Target, a cupin domain-containing protein: MSTGGAVVVRAAGEGRGFAIGPDRVVVKGATAHDGDGFSVIEYEGAAGAPGPPLHLHRGFEECWYILEGEVDFSLGEEVRRVGTGGFVLVPRDAPHTFRVAGGAPARWLGVFSPAGGLGLIEELGEILPADGPPDVEKVKALFARYQTEVVGGPIV
Starting binder, a 67-residue minibinder: MKKMSKEELKEEYDEAKEEFKKAYEKYKEVSKKAKENGANPEEIAELVDKMLSLFARLYYLALLLRR

The predicted pose of the binder on its target:
């Protein structure tokens, strides 16, 4: 087992940044042991940007804390609008999807457990284009690596 | 290359959404049978591929509609 890592302290906005299509992500940090720990991002969803299809993860779980703006969050049949201070917990195997709402960008803290769930977000940044369709074979392979299954459509 | 109006893009988006819904209903049907009677891996894989292709189309149409 490698070391558990150093203490991480970041000022507002600091961290490793990248794009996912029209969206922006900043990685705040991760703690990790084999199959343990958690990872944390700050996500900024662009106004009017497409959301993912309804999906579930068998290998990790996540929570969201809304910092600014509004997000529509779907559990399949129900869509809930969540604003600043709102919280979402998505257990493993739970269908979910989202879309930025209200005509403005939204920002939220995202936490993944175990920490390796961050990998899905990082690889999405590598394969989702800002201005064209995604490569279906790359998306399929990525979802398989992260035990992620599509089980419905995106919020429209 | 043909430019589409916002109205035309919305029609295409709505059509793709309906196609996705049909594929998803079929996927649910096939998945239920697989749990009961054993999987047909090829049929499940084809439906997943169909759903991912439709997602890619919906993603792109949504990007065009936000412009």
């Amino acid at each position: 087992m490698s070391t558990g890592g150093a203490v991480v302290v970041r000022a507002a906005g600091e961290g490793r940044g990248f794009a996912i299509g029209p969206d922006r992500v900043v990685v705040k940090g991760a703690t990790a042991h084999d199959g343990d720990g958690f990872s944390v991002i700050e996500y900024e969803g662009a106004a009017g940007a497409p959301g993912p299809p309804l999906h579930l993860h068998r290998g990790f779980e996540e929570c969201w804390y809304i910092l600014e703006g509004e997000v529509d969050f779907s559990l399949g049949e129900e869509v809930r609008r969540v604003g600043t201070g709102g919280f979402v917990l998505v257990p493993r195997d739970a269908p979910h999807t989202f879309r930025v709402a209200g005509g403005a960008p939204a920002r939220w803290l995202g936490v993944f457990s175990p920490a390796g769930g961050l990998g899905l977000i990082e690889e999405l940044g590598e394969i989702l284009p800002a201005d064209g369709p995604p490569d279906v074979e790359k998306v399929k392979a990525l979802f398989a690596r992260y035990q992620t299954e599509v089980v419905g459509g995106p919020i429209v | 290359m043909k430019k589409m109006s916002k109205e035309e893009l919305k029609e295409e988006y709505d059509e793709a959404k309906e196609e996705f819904k049909k594929a998803y209903e079929k996927y649910k049907e096939v998945s239920k049978k697989a749990k009961e009677n054993g999987a047909n891996p090829e049929e499940i894989a084809e439906l997943v591929d169909k759903m991912l292709s439709l997602f890619a189309r919906l993603y792109y149409l949504a990007l065009l509609l936000r412009r």

Cupins are built around a small β-barrel. The binder addressed one face of this one with two helices. Its first helix ran along the target's C-terminal strand, with Tyr13 and Lys17 against Val156, Phe20 on Gly152 and Gly153, and Tyr24 on Val151 and Gly152. Its second helix covered Lys140, Val150 and two proline-rich loops. Asp49 formed a salt bridge with Lys140, Phe55 sat on Pro52 and Pro53, Tyr59 on Pro50 and Pro134, Tyr60 on Gly132 and Pro133, and Arg66 lay near Ala47 and Gly48.

Everything here is computed: a structure prediction model supplied the poses, and its interface score, not a laboratory assay, decided each outcome. In each trial, mutations were made to the best design so far, called the parent.

The first trial combined leucine 58 to isoleucine with arginine 66 to glutamine, both in the binder's second helix. The pair is worth a look, because it was predicted not to move binding to the target, and the parent stayed. Ile58 kept Leu58's contact with target Pro154. Arg66 had hydrogen-bonded to the backbone of Ala47 and rested on Gly48; Gln66 stayed on Gly48 and bonded to that residue's backbone instead. One polar contact probably stood in for the other.

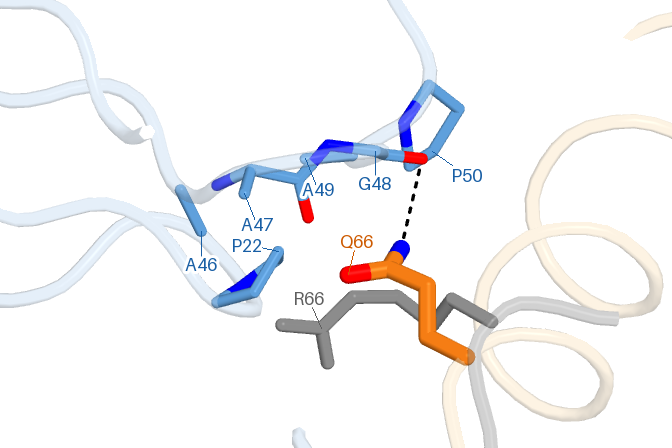
Arginine 66 to glutamine, with the old side chain in gray, the new one in orange and target residues including Ala47 and Gly48 in blue. Here and below, any dashes link polar atoms that lie close in one sampled model; the text counts only contacts that most of the models share.

The next trial changed the first helix: lysine 17 to leucine and tyrosine 24 to phenylalanine. Basically, the pair was predicted to push binding nowhere, so neither mutation was kept. Leu17 still touched target Val156, as Lys17 had. Phe24 lacked the hydroxyl of Tyr24, and with it went the hydrogen bond to the backbone of Val151; contact with Gly152 remained. That hydrogen bond was perhaps not essential, though a gain at position 17 could have hidden a small cost.

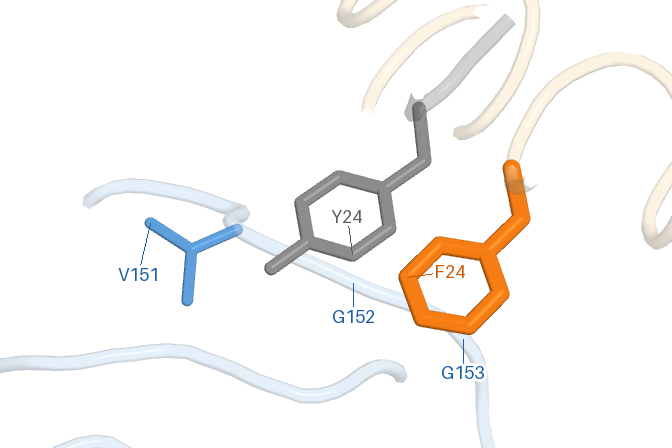
Tyrosine 24 to phenylalanine, beside target residues Val151, Gly152 and Gly153.

Phenylalanine 20 to arginine and aspartate 49 to tryptophan were then tried together. The double variant probably binds less strongly, by the model's estimate, and the parent was retained. Phe20 had covered target Gly152 and Gly153, while Asp49 had paired its negative charge with Lys140. The variant's pose was too uncertain for its new contacts to be read. Loss of the charge pair at Lys140 may have contributed, since tryptophan cannot replace it, but the two mutations were not separated.

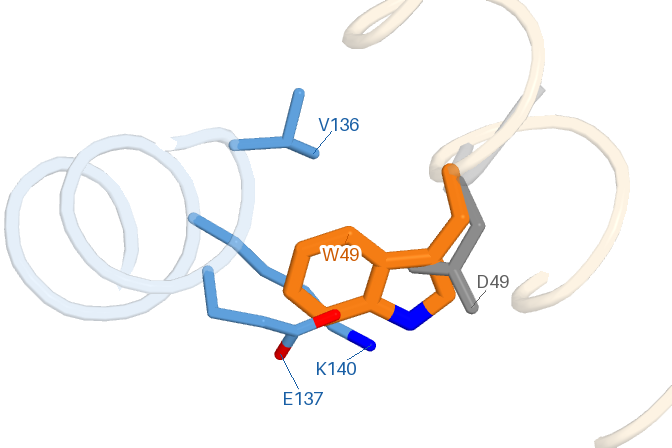
Aspartate 49 to tryptophan, laid onto the earlier design's pose near target residues Val136, Glu137 and Lys140.

The following trial joined tyrosine 13 to phenylalanine with alanine 62 to aspartate. Applied to the parent, the pair was predicted to be binding-neutral, and it was not carried forward. Phe13 no longer held a steady contact with target Val156, where Tyr13 had rested. Asp62 still touched Pro50, as Ala62 had, and the unchanged Leu52 gained Val139. That gain may have offset the loss at Val156.

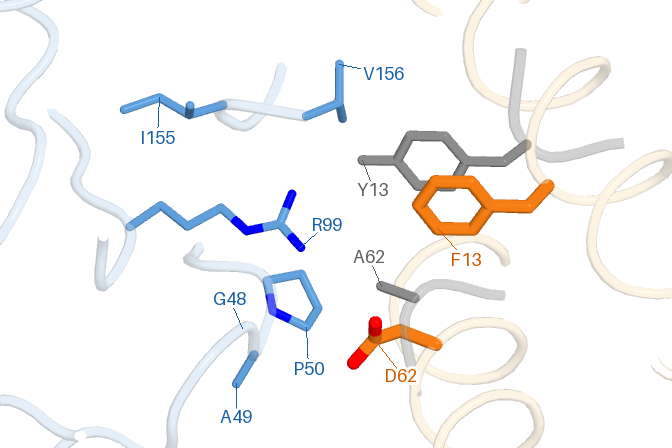
Tyrosine 13 to phenylalanine and alanine 62 to aspartate, with target residues Val156, Pro50 and Arg99 among those drawn.

Next came tyrosine 60 to arginine with alanine 62 to proline, close together on the second helix. The effect of the pair on predicted binding was detrimental, and the parent stood. Tyr60 had covered target Gly132 and Pro133, and Ala62 had touched Pro50. The model could not place the variant reliably, so no replacement contacts can be described. Proline tends to disrupt a helix, which is a likely reason for the drop, although arginine 60 may have shared in it.

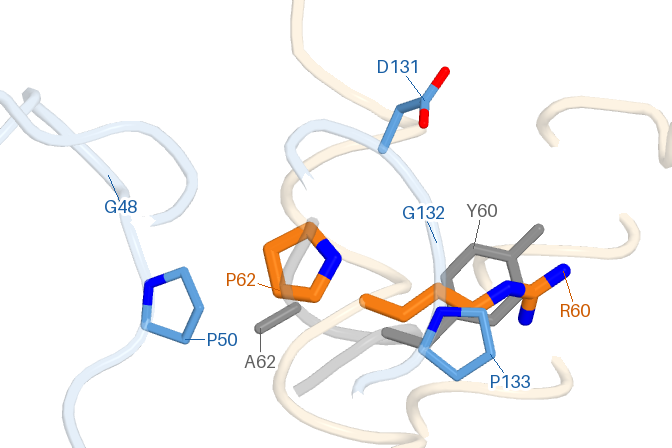
Tyrosine 60 to arginine and alanine 62 to proline, near target residues Pro50, Gly132 and Pro133.

What was modeled in this case was tyrosine 13 to asparagine with tyrosine 59 to histidine, and it appeared to impair predicted binding to the target. The parent was unchanged. Tyr13 had rested on target Val156; Tyr59 had sat between Pro50 and Pro134, with a hydrogen bond to the backbone of Pro129. The new complex had no trustworthy pose. Both replacements are smaller and less suited to greasy neighbors than tyrosine, which may explain the loss, but the trial cannot say which one mattered more.

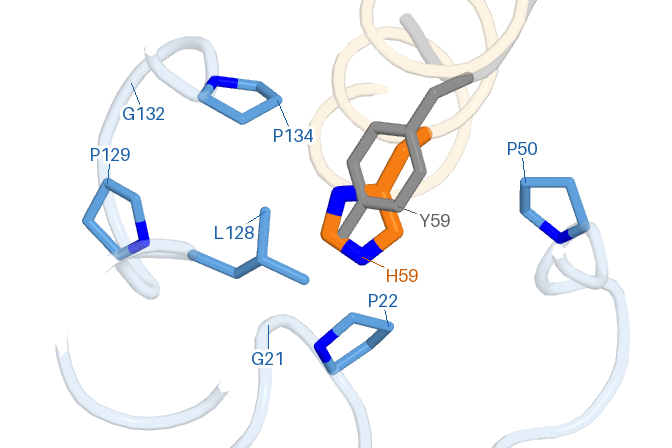
Tyrosine 59 to histidine, surrounded by target residues including Pro50, Pro129 and Pro134.

Tyrosine 13 to phenylalanine returned, this time with arginine 66 to methionine. The combination is worth a look, because it was predicted to improve binding to the target; both mutations entered the parent. Phe13 kept the contact with target Val156. Arg66 had bonded to the backbone of Ala47 and touched Gly48, whereas Met66 lay on Pro22, Gly48 and Ala49. Tyr59 also gained contact with Pro129, and Leu63 with Ala130. A flexible, uncharged side chain probably suited this mostly nonpolar patch better than arginine, though the gain belongs to the pair.

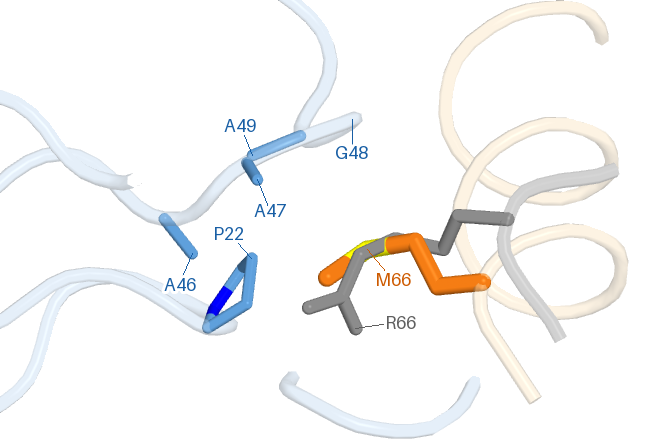
Arginine 66 to methionine, near target residues Pro22, Gly48 and Ala49.

In the new parent, phenylalanine 20 was changed to leucine and leucine 52 to isoleucine. Basically, this pushed predicted binding downward, and both were dropped. Leu20 kept target Gly153 and Pro154 but lost the contact with Gly152 that Phe20 had made. Ile52 held on to Lys140 and Val150 and even added Val139. These modest shifts don't explain the drop, and neither mutation can be singled out.

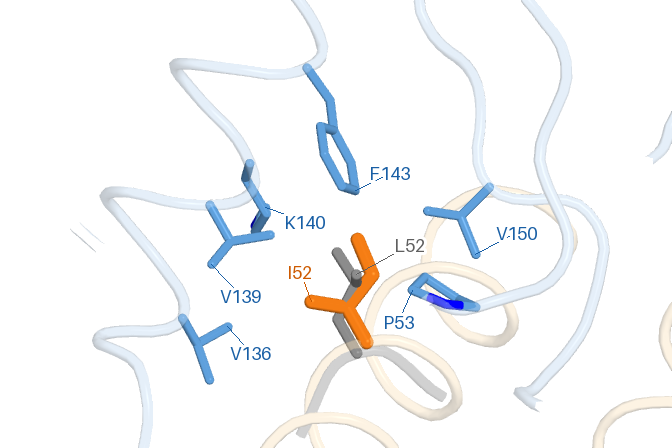
Leucine 52 to isoleucine, beside target residues Val139, Lys140 and Val150.

The next pair was glutamate 15 to lysine and phenylalanine 55 to tryptophan. This variant probably binds more strongly, according to the prediction, and both mutations were carried forward. Residue 15 had no steady target contact before or after. Phe55 had covered target Pro52, Pro53 and Pro154; Trp55 kept these, added Pro134 and Val139, and hydrogen-bonded to the backbone of Gly51. Met51 lost its contact with Gly152. The larger aromatic surface of tryptophan is the likelier source of the gain, but lysine 15 was not tested apart from it.

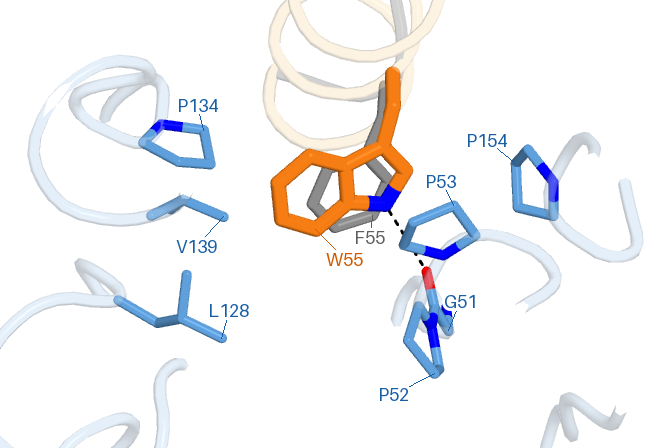
Phenylalanine 55 to tryptophan, among target residues Gly51, Pro52, Pro53 and Pro134.

Two methionines followed: alanine 56 to methionine and tyrosine 60 to methionine. Applied to the parent, the pair was predicted to disfavor binding by a wide margin, and the parent was kept. Small Ala56 had sat against target Pro134, and Tyr60 against Gly132 and Pro133. No dependable pose was returned for the variant. Extra bulk at position 56 may have crowded the helix against Pro134, but the change at 60 came with it and could also have contributed.

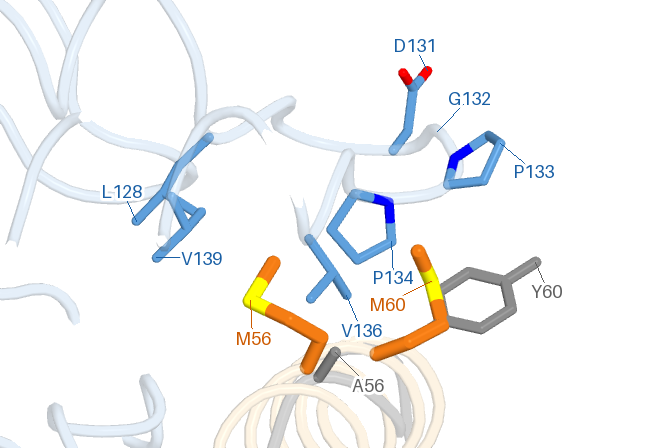
Alanine 56 to methionine and tyrosine 60 to methionine, near target residues Pro134, Gly132 and Pro133.

On the first helix, phenylalanine 20 to glutamine was paired with tyrosine 27 to phenylalanine. The effect on predicted binding was favorable, and both mutations joined the parent. Gln20 kept target Gly153 and Pro154 but gave up Gly152. Phe27 stayed on Val151, as Tyr27 had. Nearby, Tyr24 gained Leu54 and a hydrogen bond to Glu77, and Met51 regained Gly152. Removing a hydroxyl beside Val151 may have helped, but the contacts do not show which mutation brought the wider changes.

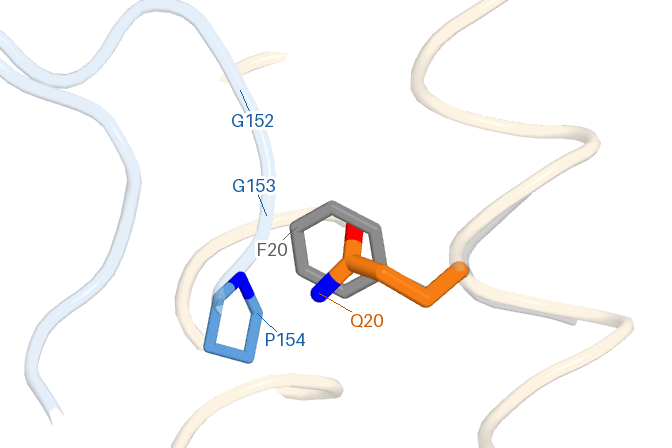
Phenylalanine 20 to glutamine, beside target residues Gly152, Gly153 and Pro154.

What was modeled next was valine 48 to serine with tyrosine 60 to glutamine, and it appeared to leave predicted binding to the target unaffected. The parent stayed. Val48 had made only marginal contact with target Val150; Ser48 hydrogen-bonded to that residue's backbone. Gln60 kept Gly132 and Pro133 but lost Asp131. Elsewhere, Trp55 lost Leu128, Tyr59 its hydrogen bond to the backbone of Pro129, and Met66 its contact with Pro22. The new polar contact may have balanced some of these losses.

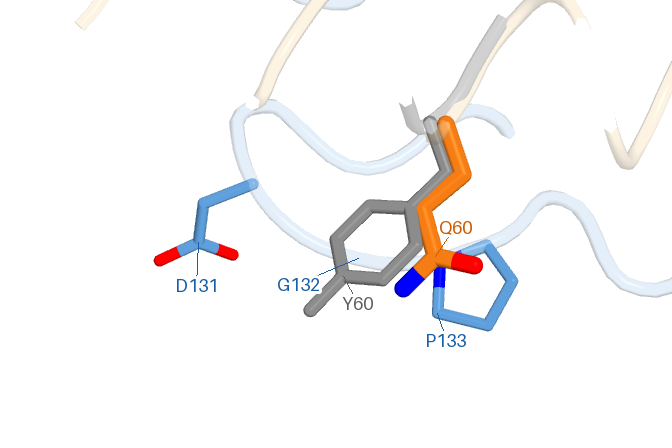
Tyrosine 60 to glutamine, with target residues Asp131, Gly132 and Pro133.

Phenylalanine 27 to glutamate was then combined with leucine 58 to tyrosine. The pair is worth a look, because it was predicted to impair binding to the target severely, and it was rejected. Glu27 made only a marginal contact with target Val151, where Phe27 had rested firmly. Tyr58 kept Pro154 and Val156, added Pro50 and bonded to the backbone of Ile155. Yet Phe13 lost Val156, Gln20 lost Gly153 and Trp55 lost Leu128. A negative charge facing a hydrophobic valine was a plausible cost, though the larger side chain at 58 may also have disturbed the fit.

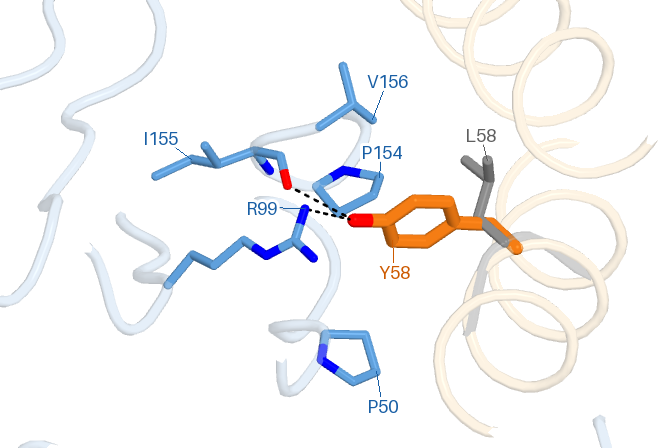
Leucine 58 to tyrosine, near target residues Pro50, Pro154, Ile155 and Val156.

Methionine 51 to glycine and alanine 56 to threonine were the next mutations. Basically, the pair pushed predicted binding sharply downward, so the parent remained. Met51 had covered target Val151 and Gly152; Gly51 had no steady contact. Thr56 kept Pro134 and added Val136. Phe13 lost Val156, and Tyr24 lost both Leu54 and its hydrogen bond to Glu77. Glycine has no side chain to fill the space methionine left, which probably hurt, but threonine 56 cannot be cleared of blame.

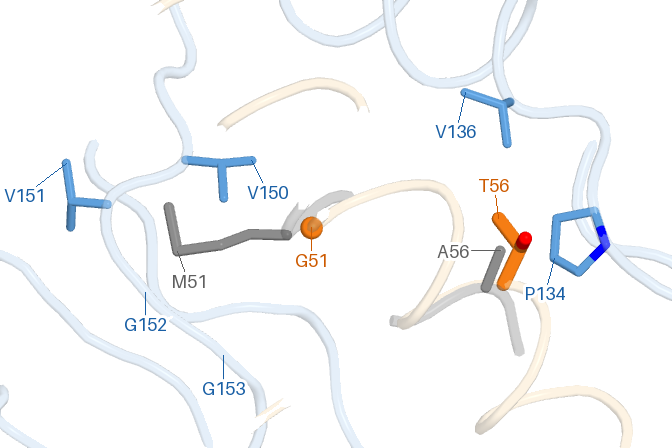
Methionine 51 to glycine and alanine 56 to threonine, with target residues Val151, Gly152 and Pro134 among those drawn.

Tyrosine 60 to glutamine came back with lysine 32 to alanine. The variant probably binds as strongly as the parent, in the model's view, and was not adopted. Residue 32 had no steady target contact with either side chain. Gln60 again kept target Gly132 and Pro133 and lost Asp131, while Leu63 gained Asp131. The retained contacts may be why the smaller polar side chain was tolerated.

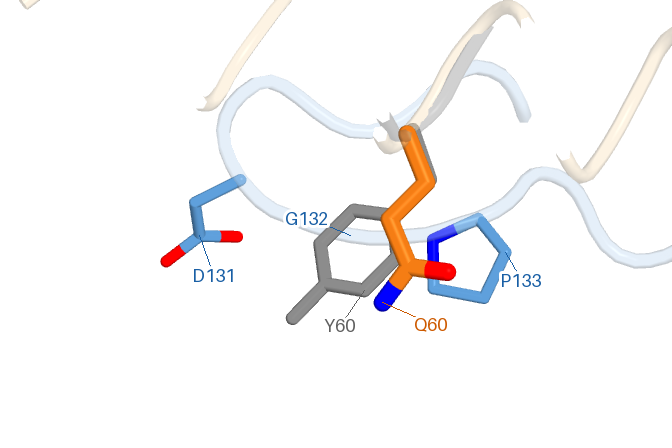
Tyrosine 60 to glutamine in the variant that also carried alanine 32, near target residues Asp131, Gly132 and Pro133.

The same glutamine was also paired with asparagine 37 to serine. Applied to the parent, this combination was predicted to be binding-neutral, and the parent held. Position 37 made no steady target contact before or after. At position 60 the exchange repeated itself: target Gly132 and Pro133 were kept, Asp131 was lost, and Leu63 picked up Asp131. Serine 37 probably had little direct influence, being away from the contacts.

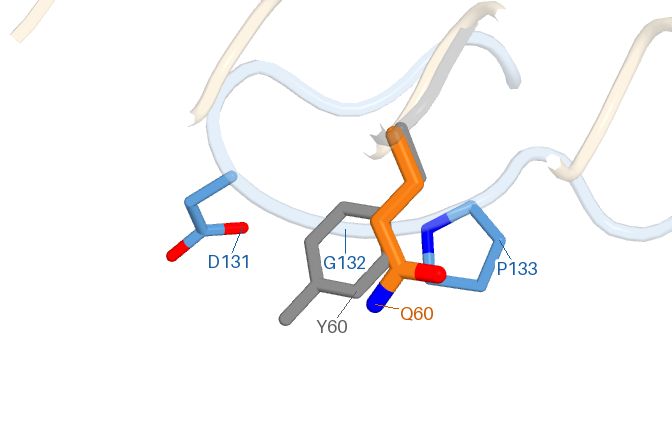
Tyrosine 60 to glutamine in the variant that also carried serine 37, near target residues Asp131, Gly132 and Pro133.

Tyrosine 59 to phenylalanine was tried with alanine 62 to methionine. The effect on predicted binding was neutral, and neither mutation was kept. Phe59 stayed on target Pro50, Pro129 and Pro134 but lost Leu128 and the hydrogen bond to the backbone of Pro129. Met62 kept Pro50 and reached Arg99. The binder's Arg67 gained a hydrogen bond to the backbone of Ala130, while Met66 lost Pro22. Keeping an aromatic ring among the prolines may have limited the cost of losing the hydroxyl.

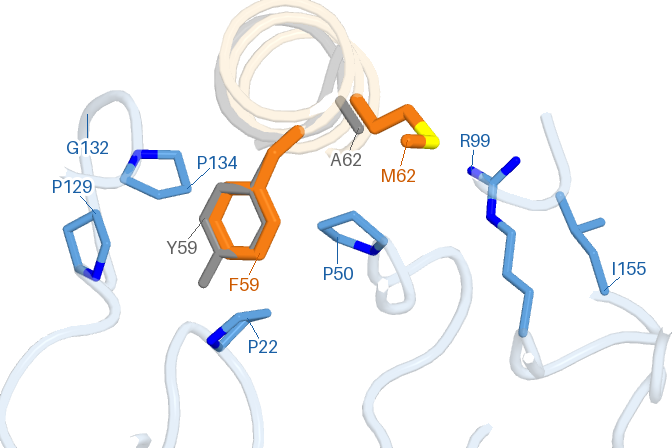
Tyrosine 59 to phenylalanine and alanine 62 to methionine, near target residues Pro50, Arg99, Pro129 and Pro134.

The overall best design was the parent from the trial that introduced glutamine 20 and phenylalanine 27. It carried Phe13, Lys15, Gln20, Phe27, Trp55 and Met66, and was predicted to be far better than the starting design: MKKMSKEELKEEFDKAKEEQKKAYEKFKEVSKKAKENGANPEEIAELVDKMLSLWARLYYLALLLMR

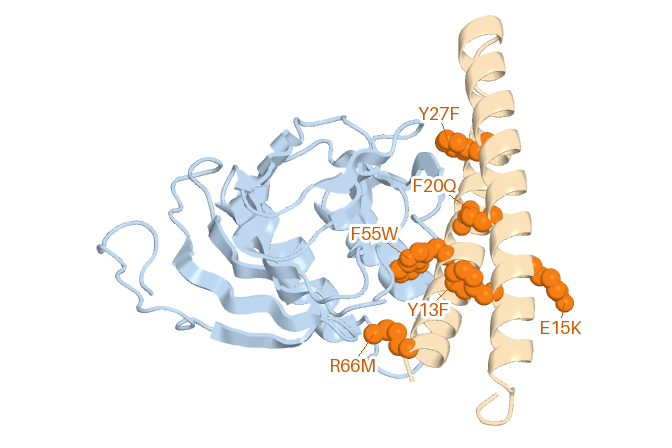
The whole final complex, with the target in pale blue, the binder in pale orange and the side chains that differ from the start as orange spheres.

The predictions favored a binder whose second helix brings broad, mostly nonpolar side chains to the target's proline-rich loops. Position 55 did best as tryptophan, over Pro52, Pro53 and Pro134. Position 59 appeared to want an aromatic ring: phenylalanine was tolerated, while histidine appeared in a losing pair. Methionine at 66 suited the patch formed by Pro22, Gly48 and Ala49, and glutamine there was no worse than the original arginine. Each of these readings comes from paired mutations, so none is proof for a single residue.

Beside the C-terminal strand, the predictions favored hydrophobic side chains at 27 and 51, facing Val151, and an aromatic one at 13, near Val156. Glutamate 27, glycine 51 and asparagine 13 all appeared in losing pairs. Position 20 was harder to read: glutamine came with a gain, leucine and arginine with losses, so hydrophobicity alone did not settle it. Aspartate 49 is worth keeping opposite Lys140, where its charge is complementary; the final model also paired the binder's Lys28 with the target's Glu77.

Position 56, against Pro134, is best left as alanine, since both larger replacements came in variants that fell far behind. Proline is a poor risk at 62, within the helix, though aspartate and methionine were tolerated there. Position 60 accepted glutamine repeatedly, but arginine and methionine appeared only in losing pairs. At 58, isoleucine was tolerated, whereas tyrosine came with a large loss despite its added contacts. More contacts at one residue, then, are no guarantee of a better predicted interface.